The target was holo-[acyl-carrier-protein] synthase from Ignavibacteriota: MVEGVGIDIIEVSRIQKSIEDYGELFKDKVFTREEKAYCSEKPFPYQHYAARFAAKEAFSKATGTGWNDTFSWQEVEVINEASGKPYLRLRGLALKNVGRKRVFLSLSHSGDYVAAVVVIEG
The starting binder was a nanobody, numbered sequentially from its first residue: DVQLVESGGGSVQAGGSLRLSCAASGKLSSRYAMGWFRQAPGKEREGVAAGDRRTGETYYADSVKGRFTVSLDNAENTVYLQMNSLKPEDTALYYCAADRSSVQSLFVRGEADYWGQGTQVTVSS

Co-folded model of the target and the binder:
């Protein structure tokens, strides 16, 4: 049974500006080391950063708690399979919040926009 | 209803200091991030500094790091911005903002639940 749904849409240019203007404190706070390595190797890294930001925002919305201090950005990691399919790897309090539920992620990009949808199914 | 009231703006010579304050009237949950944005003529409004009132986490634009310090007084629902080593490029209308999202979300989106009216800071060379 679906127990939560979250959606987020963000402009890639806003993520690019935030990384440029707020430096490593933004990038290090929001993204894991593995995520930064993945995104920085891409020809268009900001699209991939934006997708990860949107995915994490969508996850926080799907839980119904938001970023209310129950878990951090670092505990929600976007991983791409060899096929390119994205999924969420959870740690710590984010993992505890989800428990045995299944978490699904879908990403889409059009123009400057990235959209992410997260579904939590018990 | 919450109103944000800024004070402390004014004119100063380059290299000088100013301290801005922003007090929230009414009920403002401790879960709200509070911070400062600025807008110079002909430019987009940009995030300057912010703090998460619950965790104490702070965040700064690279252009102000080492010069500006945000601090929070949760008992008075007040956020301060200490601005040192001011430069002419710091000249802008400074806005207080409060938002229930994270500091990162506030800065990325430039959207907040509450905005103040702004206080002018002018730095002459």
């Amino acid at each position: 049974m679906v127990e939560g749904v979250g959606i987020d849409i963000i402009e890639v240019s806003r993520i690019q500006k935030s990384i440029e203007d707020y430096g490593e404190l933004f990038k290090d706070k929001v993204f894991t080391r593995e995520e930064k390595a993945y995104c920085s190797e891409k020809p268009f890294p900001y699209q991939h950063y934006a997708a990860r930001f949107a995915a994490k925002e969508a996850f926080s919305k799907a839980t119904g708690t938001g970023w209310n201090d129950t878990f951090s950005w670092q505990e929600v990691e976007v991983i791409n399979e060899a096929s390119g399919k994205p999924y969420l790897r959870l740690r710590g309090l984010a993992l505890k919040n989800v428990g045995r539920k299944r978490v699904f992620l879908s990403l889409s990009h059009s123009g400057d926009y990235v959209a992410a949808v997260v579904v939590i199914e018990g | 209803d919450v109103q944000l009231v800024e004070s402390g703006g004014g004119s100063v010579q380059a290299g000088g200091s100013l301290r801005l304050s922003c007090a929230a009237s009414g009920k403002l949950s401790s879960r709200y991030a509070m911070g400062w944005f600025r807008q110079a003529p002909g430019k987009e409004r940009e995030g300057v500094a912010a703090g998460d009132r619950r965790t104490g986490e702070t965040y700064y634009a690279d252009s102000v790091k080492g010069r500006f310090t945000v601090s929070l007084d949760n008992a008075e629902n007040t956020v301060y911005l200490q601005m040192n080593s001011l430069k002419p490029e710091d000249t802008a209308l400074y806005y207080c903002a409060a938002d229930r999202s994270s500091v990162q979300s506030l800065f990325v989106r430039g959207e907040a639940d509450y905005w103040g009216q702004g206080t002018q800071v002018t730095v002459s060379s």
The structures and binding effects described here are plausible, but all are computed predictions and none has been measured.

The first variant carried R109→Y, an edit in CDR3, and ranked far lower than the starting nanobody, which therefore remained the parent sequence. In the parent, the binder's R109 formed salt bridges with the target's D8 and E57, hydrogen-bonded through its side chain to the backbone of I9 and through its own backbone to R14, and lay against I10. With tyrosine, the model settled on no reliable placement, so no replacement contacts could be read. Tyrosine has no positive charge to offer two acidic residues, which probably contributed to the predicted loss.

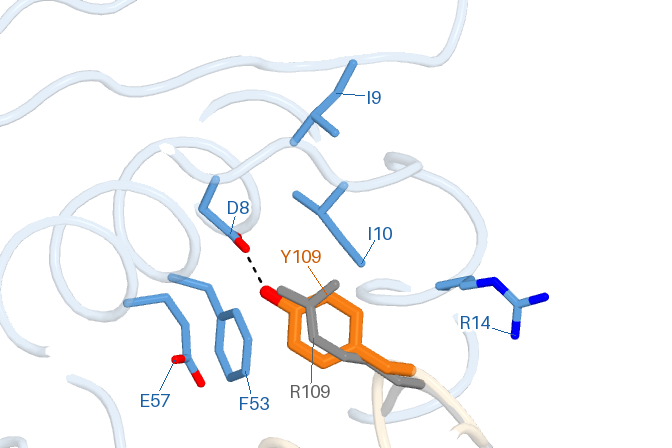
Close-up of R109→Y, with the old side chain in gray, the new one in orange and the target's residues, including D8, I9, R14 and E57, in blue. Dashes in these pictures mark polar contacts in a single prediction; the text follows the consensus of the predictions, so the two can differ.

The second variant combined two neighboring CDR3 edits, F107→N + V108→T. It was far inferior by the score, and neither edit was kept. In the parent sequence, the binder's F107 packed against the target's Y22, while V108 sat among I10, I15, F26 and F53, a strongly apolar group. No dependable pose was obtained for the variant. Both edits replaced a hydrophobic side chain with a polar one, a poor match for such surroundings, but the pair was tested together and the harm cannot be assigned to either position.

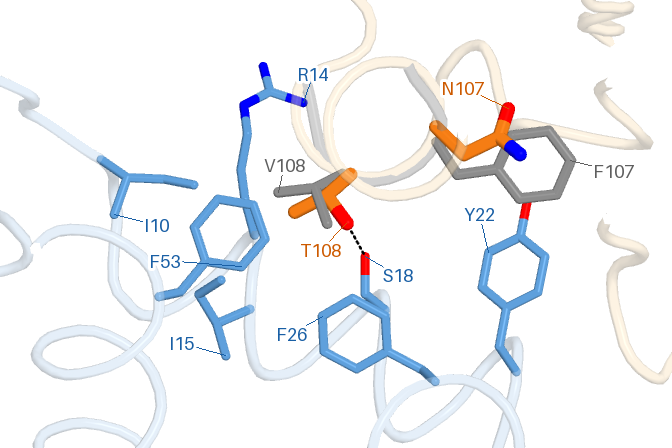
Close-up of F107→N + V108→T, with the target's I10, I15, Y22, F26 and F53 among the residues drawn.

Next came S105→T, also in CDR3. It ranked level with the parent sequence, which was left unchanged. S105 had hydrogen-bonded to the target's E57; T105 kept that bond and added packing against the same residue. Elsewhere, the binder's D62 no longer packed on Y22, and R109 lost its salt bridge with E57 while remaining in place. Threonine retains serine's hydroxyl and adds only a methyl group, which may be why the edit was tolerated.

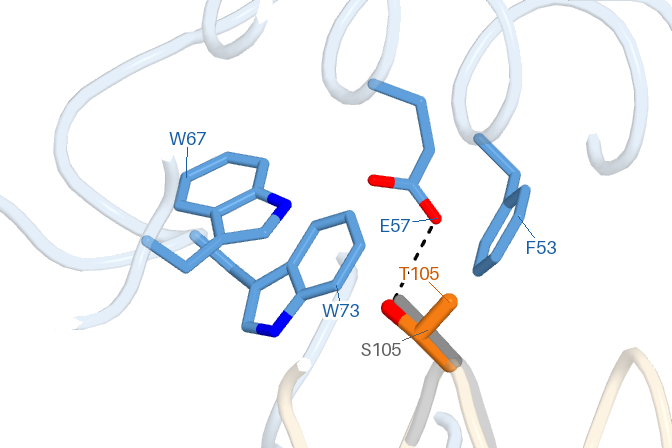
Close-up of S105→T, with the target's F53, E57, W67 and W73.

R109→N returned to the arginine in CDR3 and was expected to hurt binding badly; the parent sequence stood. The contacts at stake were again the salt bridges to the target's D8 and E57, the links to I9 and R14, and the packing on I10. As with tyrosine, the modelled complex gave no trustworthy pose. Asparagine is polar but neutral and shorter than arginine, so polarity alone was probably not enough beside two acids.

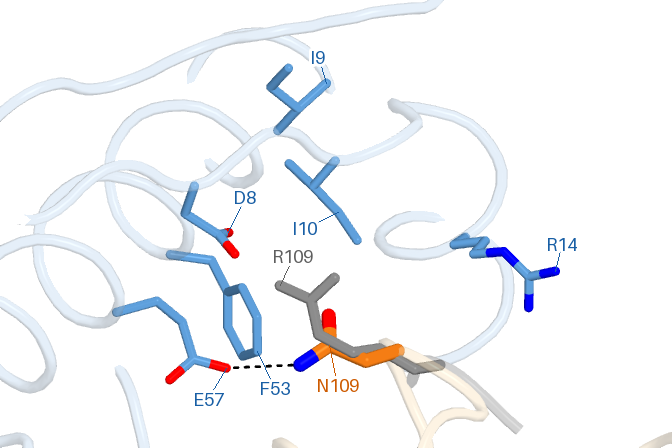
Close-up of R109→N, with the target's D8, I9, I10, R14, F53 and E57.

In S105→R, a small polar CDR3 residue became a long, charged one. The variant ranked far below the parent sequence and was not adopted. On paper the exchange looked favorable: the serine's hydrogen bond to the target's E57 gave way to a salt bridge and packing on that same residue, and the binder's S102 gained a hydrogen bond to W73. Against this, R54 no longer packed on D69, nor D62 on Y22. One possible reason for the predicted loss is that a bulky second positive charge was poorly accommodated near R109, which already served E57.

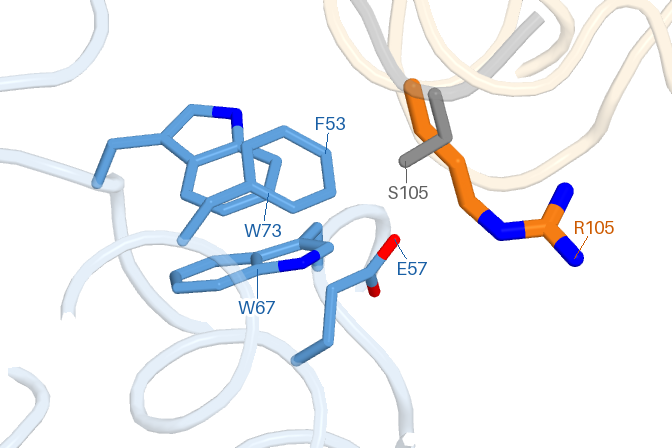
Close-up of S105→R, with the target's F53, E57, W67 and W73.

The sixth variant joined an edit in CDR2 to one in CDR3, Y59→F + Q104→Y. It was superior by the score, and both edits were carried into a new parent sequence. Y59 had made only marginal contact with the target's L25, whereas F59 packed on Y22, L25 and F26. Q104 had packed on F26, V30 and W73 and hydrogen-bonded to W73; Y104 gave up that bond but packed on all three and on K29 as well. More aromatic surface against a largely hydrophobic patch plausibly explains the predicted gain, though the contribution of each edit was not separated.

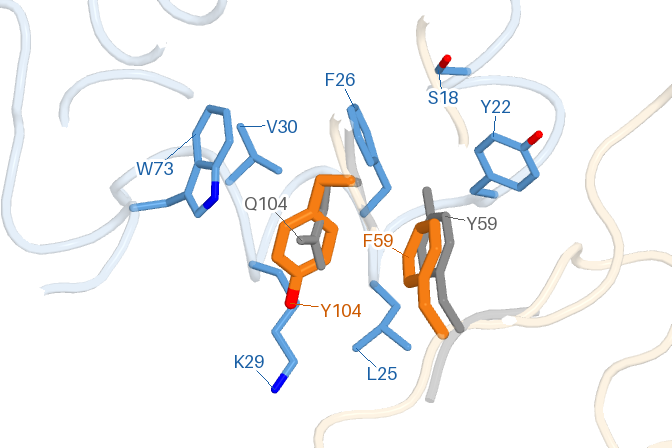
Close-up of Y59→F + Q104→Y, with the target's Y22, L25, F26, K29, V30 and W73 among the residues drawn.

S105→T was then tried again, this time on the improved parent sequence. The score was once more essentially unchanged, and serine was retained. T105 preserved the hydrogen bond to the target's E57 and packed on it, with no other notable contact gained or lost. The additional methyl contact apparently added little to what the hydroxyl already provided.

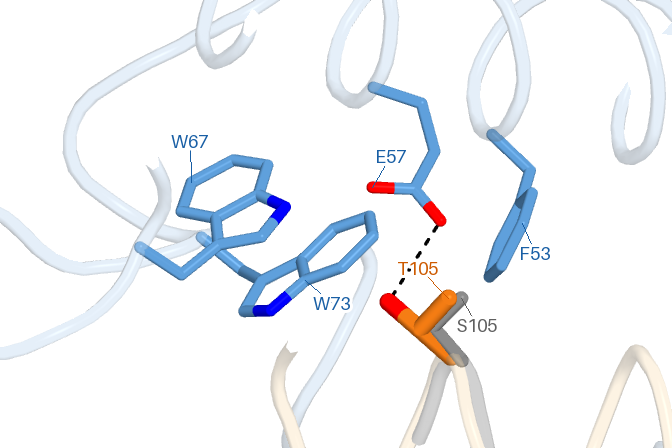
Close-up of S105→T in the newer parent sequence, with the target's F53, E57, W67 and W73.

Two CDR3 edits, S105→A + F107→S, made up the next variant, which was expected to hurt binding severely and was set aside. Alanine lost the hydrogen bond to the target's E57 and touched only the margins of F53 and E57. S107 still packed on Y22, as F107 had, but with a much smaller side chain. The binder's Y104 also lost its packing on F26, while R54 gained a hydrogen bond to the backbone of N68. A missing hydroxyl at one position and a missing hydrophobic group at the other could each have contributed; the pair does not show which mattered more.

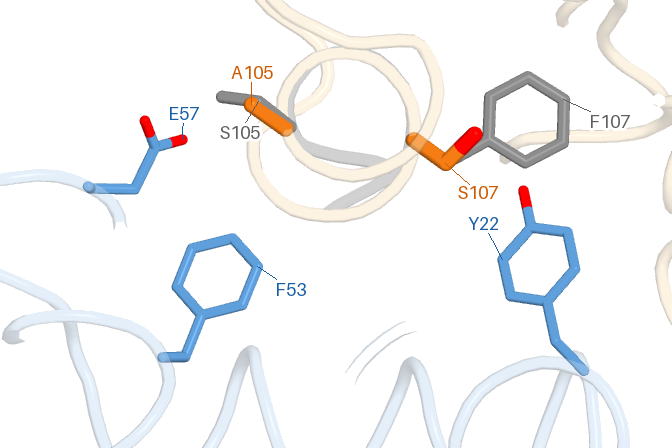
Close-up of S105→A + F107→S, with the target's Y22, F53 and E57.

R109→Y was also repeated on the current parent sequence. It ranked lower, though not by the wide margin seen in the original background, and arginine stayed. This time the pose could be read: Y109 hydrogen-bonded to the target's D8, packed on I10, F53 and E57, and kept the backbone hydrogen bond to R14. What disappeared were both salt bridges and the side chain's bond to the backbone of I9. The new packing evidently did not make up for them in the prediction, consistent with a need for positive charge here.

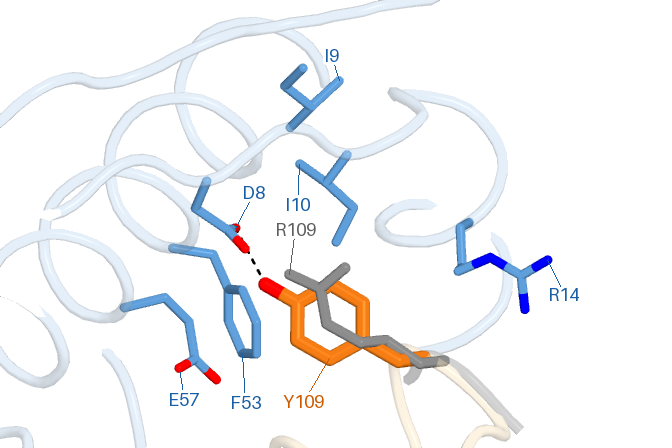
Close-up of R109→Y in the newer parent sequence, with the target's D8, I9, I10, R14, F53 and E57.

S105→N, another single edit in CDR3, was inferior by the score, and the parent sequence was unchanged. N105 packed on the target's E57 but lacked the hydrogen bond that serine had made. R109's salt bridge with E57 was lost too, while R54 gained a hydrogen bond to the backbone of N68. The first threonine variant had lost the same salt bridge without a change in rank, so the missing hydrogen bond at position 105 is the likelier contributor.

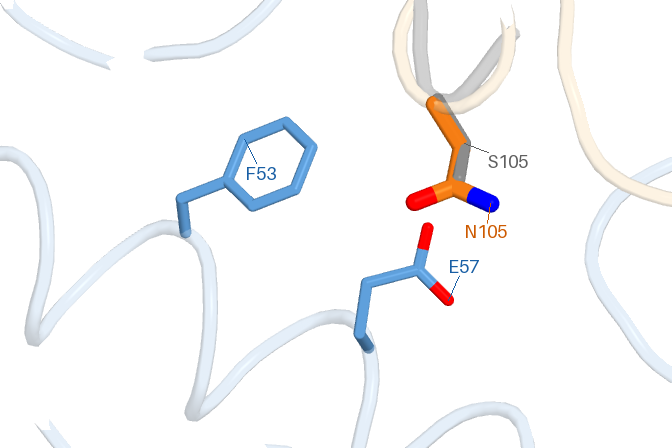
Close-up of S105→N, with the target's F53 and E57.

With F107→L, one hydrophobic CDR3 side chain replaced another. The variant ranked higher, and leucine entered the parent sequence. F107 had packed on the target's Y22; L107 did the same and also formed a hydrogen bond to Y22 through its own backbone. The binder's E57, in CDR2, lost its salt bridge with the target's K29, yet the overall prediction still improved. Leucine is hydrophobic but less bulky than phenylalanine, which may have let the loop sit closer to Y22.

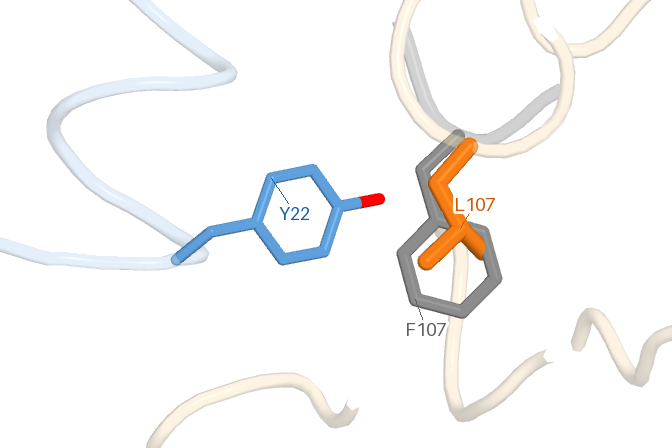
Close-up of F107→L, with the target's Y22.

V103→I lengthened a hydrophobic CDR3 side chain by one methylene group. The edit was expected to help, and it was carried forward. Neither V103 nor I103 held a steady contact with the target, so the improvement cannot be explained by direct contact at this position. The salt bridge between the binder's E57 and the target's K29 did reappear, but whether the edit caused this, or whether it accounts for the better rank, is unclear.

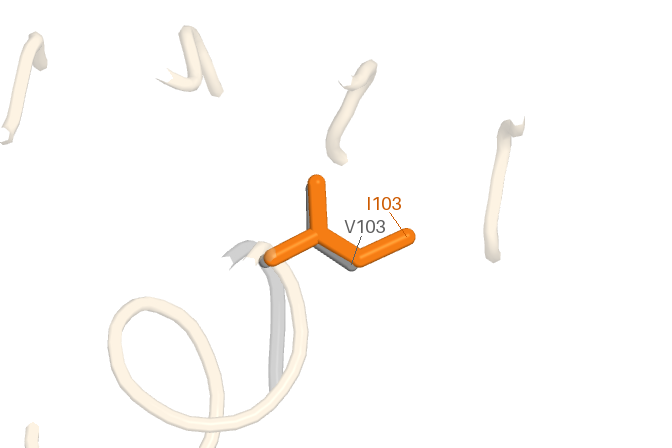
Close-up of V103→I, with no target residue close enough to be drawn.

The next variant altered both ends of the CDR3 contact region, S102→I + R109→S. It ranked far lower, and the parent sequence was kept. There, the binder's S102 packed on the target's W67 and W73 and hydrogen-bonded to W73, while R109 held D8 and E57 by salt bridges and also bonded to I9 and R14. The model found no reliable pose for the double variant. The loss of arginine's charge fits the earlier results at position 109, but the effect of isoleucine at 102 could not be isolated.

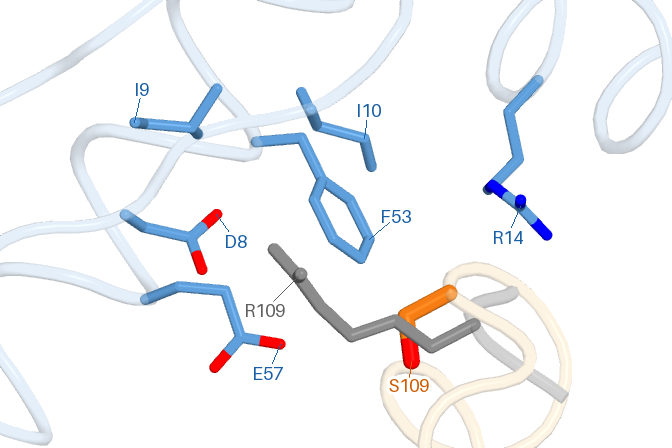
Close-up of S102→I + R109→S, with the target's D8, I9, I10, R14, F53 and E57.

S102→F tested that CDR3 position alone, and was far inferior by the score; serine remained. F102 still packed on the target's W67 and W73 but lost the hydrogen bond to W73. The binder's R31, in CDR1, also lost its bonds to the backbone of T65 and, through its own backbone, to N68. Although an aromatic ring might seem a natural partner for two tryptophans, phenylalanine is much larger than serine and its side chain cannot hydrogen-bond, which probably made it a poor substitute.

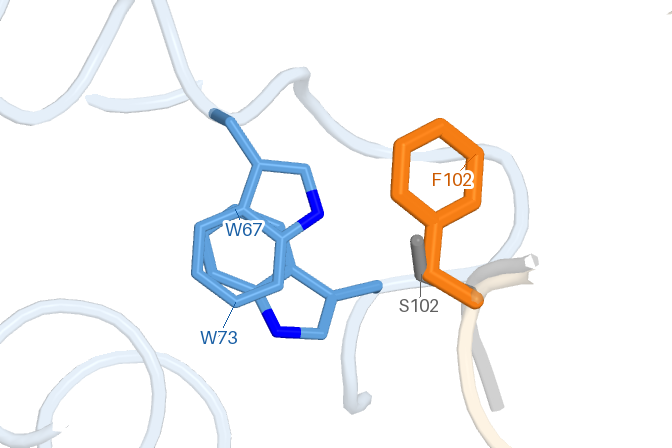
Close-up of S102→F, with the target's W67 and W73.

R54→Y changed a charged CDR2 residue to an aromatic one. It ranked about equal to the parent sequence and was not carried forward. R54 had packed on the target's N68 and hydrogen-bonded to its backbone; Y54 packed on D69 instead. The variant also lost the same two R31 bonds that had vanished with S102→F, this time without a predicted penalty. That suggests their loss alone does not account for the poor rank of the phenylalanine variant.

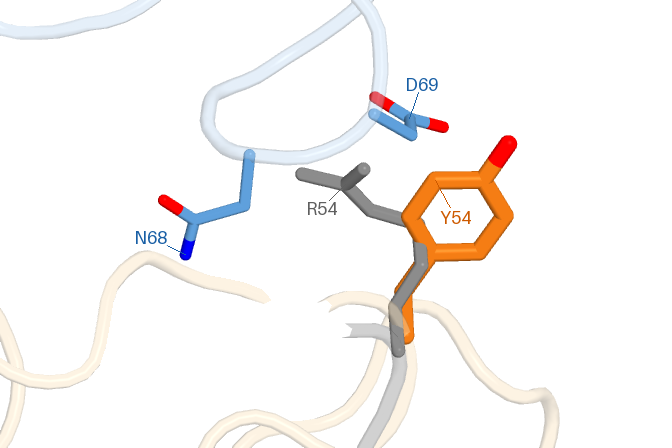
Close-up of R54→Y, with the target's N68 and D69.

The best design overall was therefore the parent sequence carrying Y59→F, Q104→Y, F107→L and V103→I, which ranked far above the starting nanobody, with a confidently predicted interface: DVQLVESGGGSVQAGGSLRLSCAASGKLSSRYAMGWFRQAPGKEREGVAAGDRRTGETFYADSVKGRFTVSLDNAENTVYLQMNSLKPEDTALYYCAADRSSIYSLLVRGEADYWGQGTQVTVSS

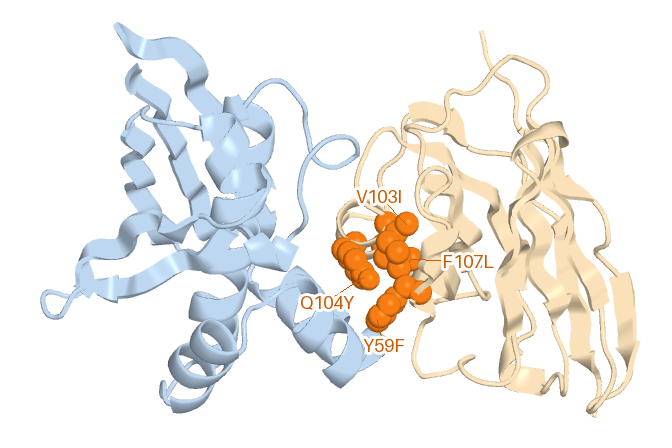
The whole final complex, with the target in pale blue, the binder in pale orange and the side chains that differ from the start shown as orange spheres.

Taken together, the predictions favor a binder that presents a positive charge to the target's D8 and E57, and hydrophobic surface to the patch around Y22, L25, F26, V30 and W73. Arginine at 109 appeared central: tyrosine ranked lower in two backgrounds, asparagine did so alone, and serine did so alongside another edit. Position 105 favored a small hydroxyl side chain that hydrogen-bonds to E57; serine and threonine were equivalent, whereas asparagine and especially arginine were worse, and alanine was tested only in a pair. Serine at 102 suited the W67 and W73 site better than phenylalanine.

Phenylalanine at 59 and tyrosine at 104 were favored as a pair, with their separate effects unknown. Leucine was preferred to phenylalanine at 107, and the two polar replacements there failed only in combination with other edits. Valine at 108 lies in an apolar setting and seems best left hydrophobic, though its one replacement was never tested alone. Isoleucine at 103 was favored for reasons the contacts do not reveal, and position 54 tolerated either arginine or tyrosine. The main things to avoid are removing the charge at 109, placing bulk at 102 or a second arginine at 105, and assuming that an added contact, even a salt bridge, must improve predicted binding.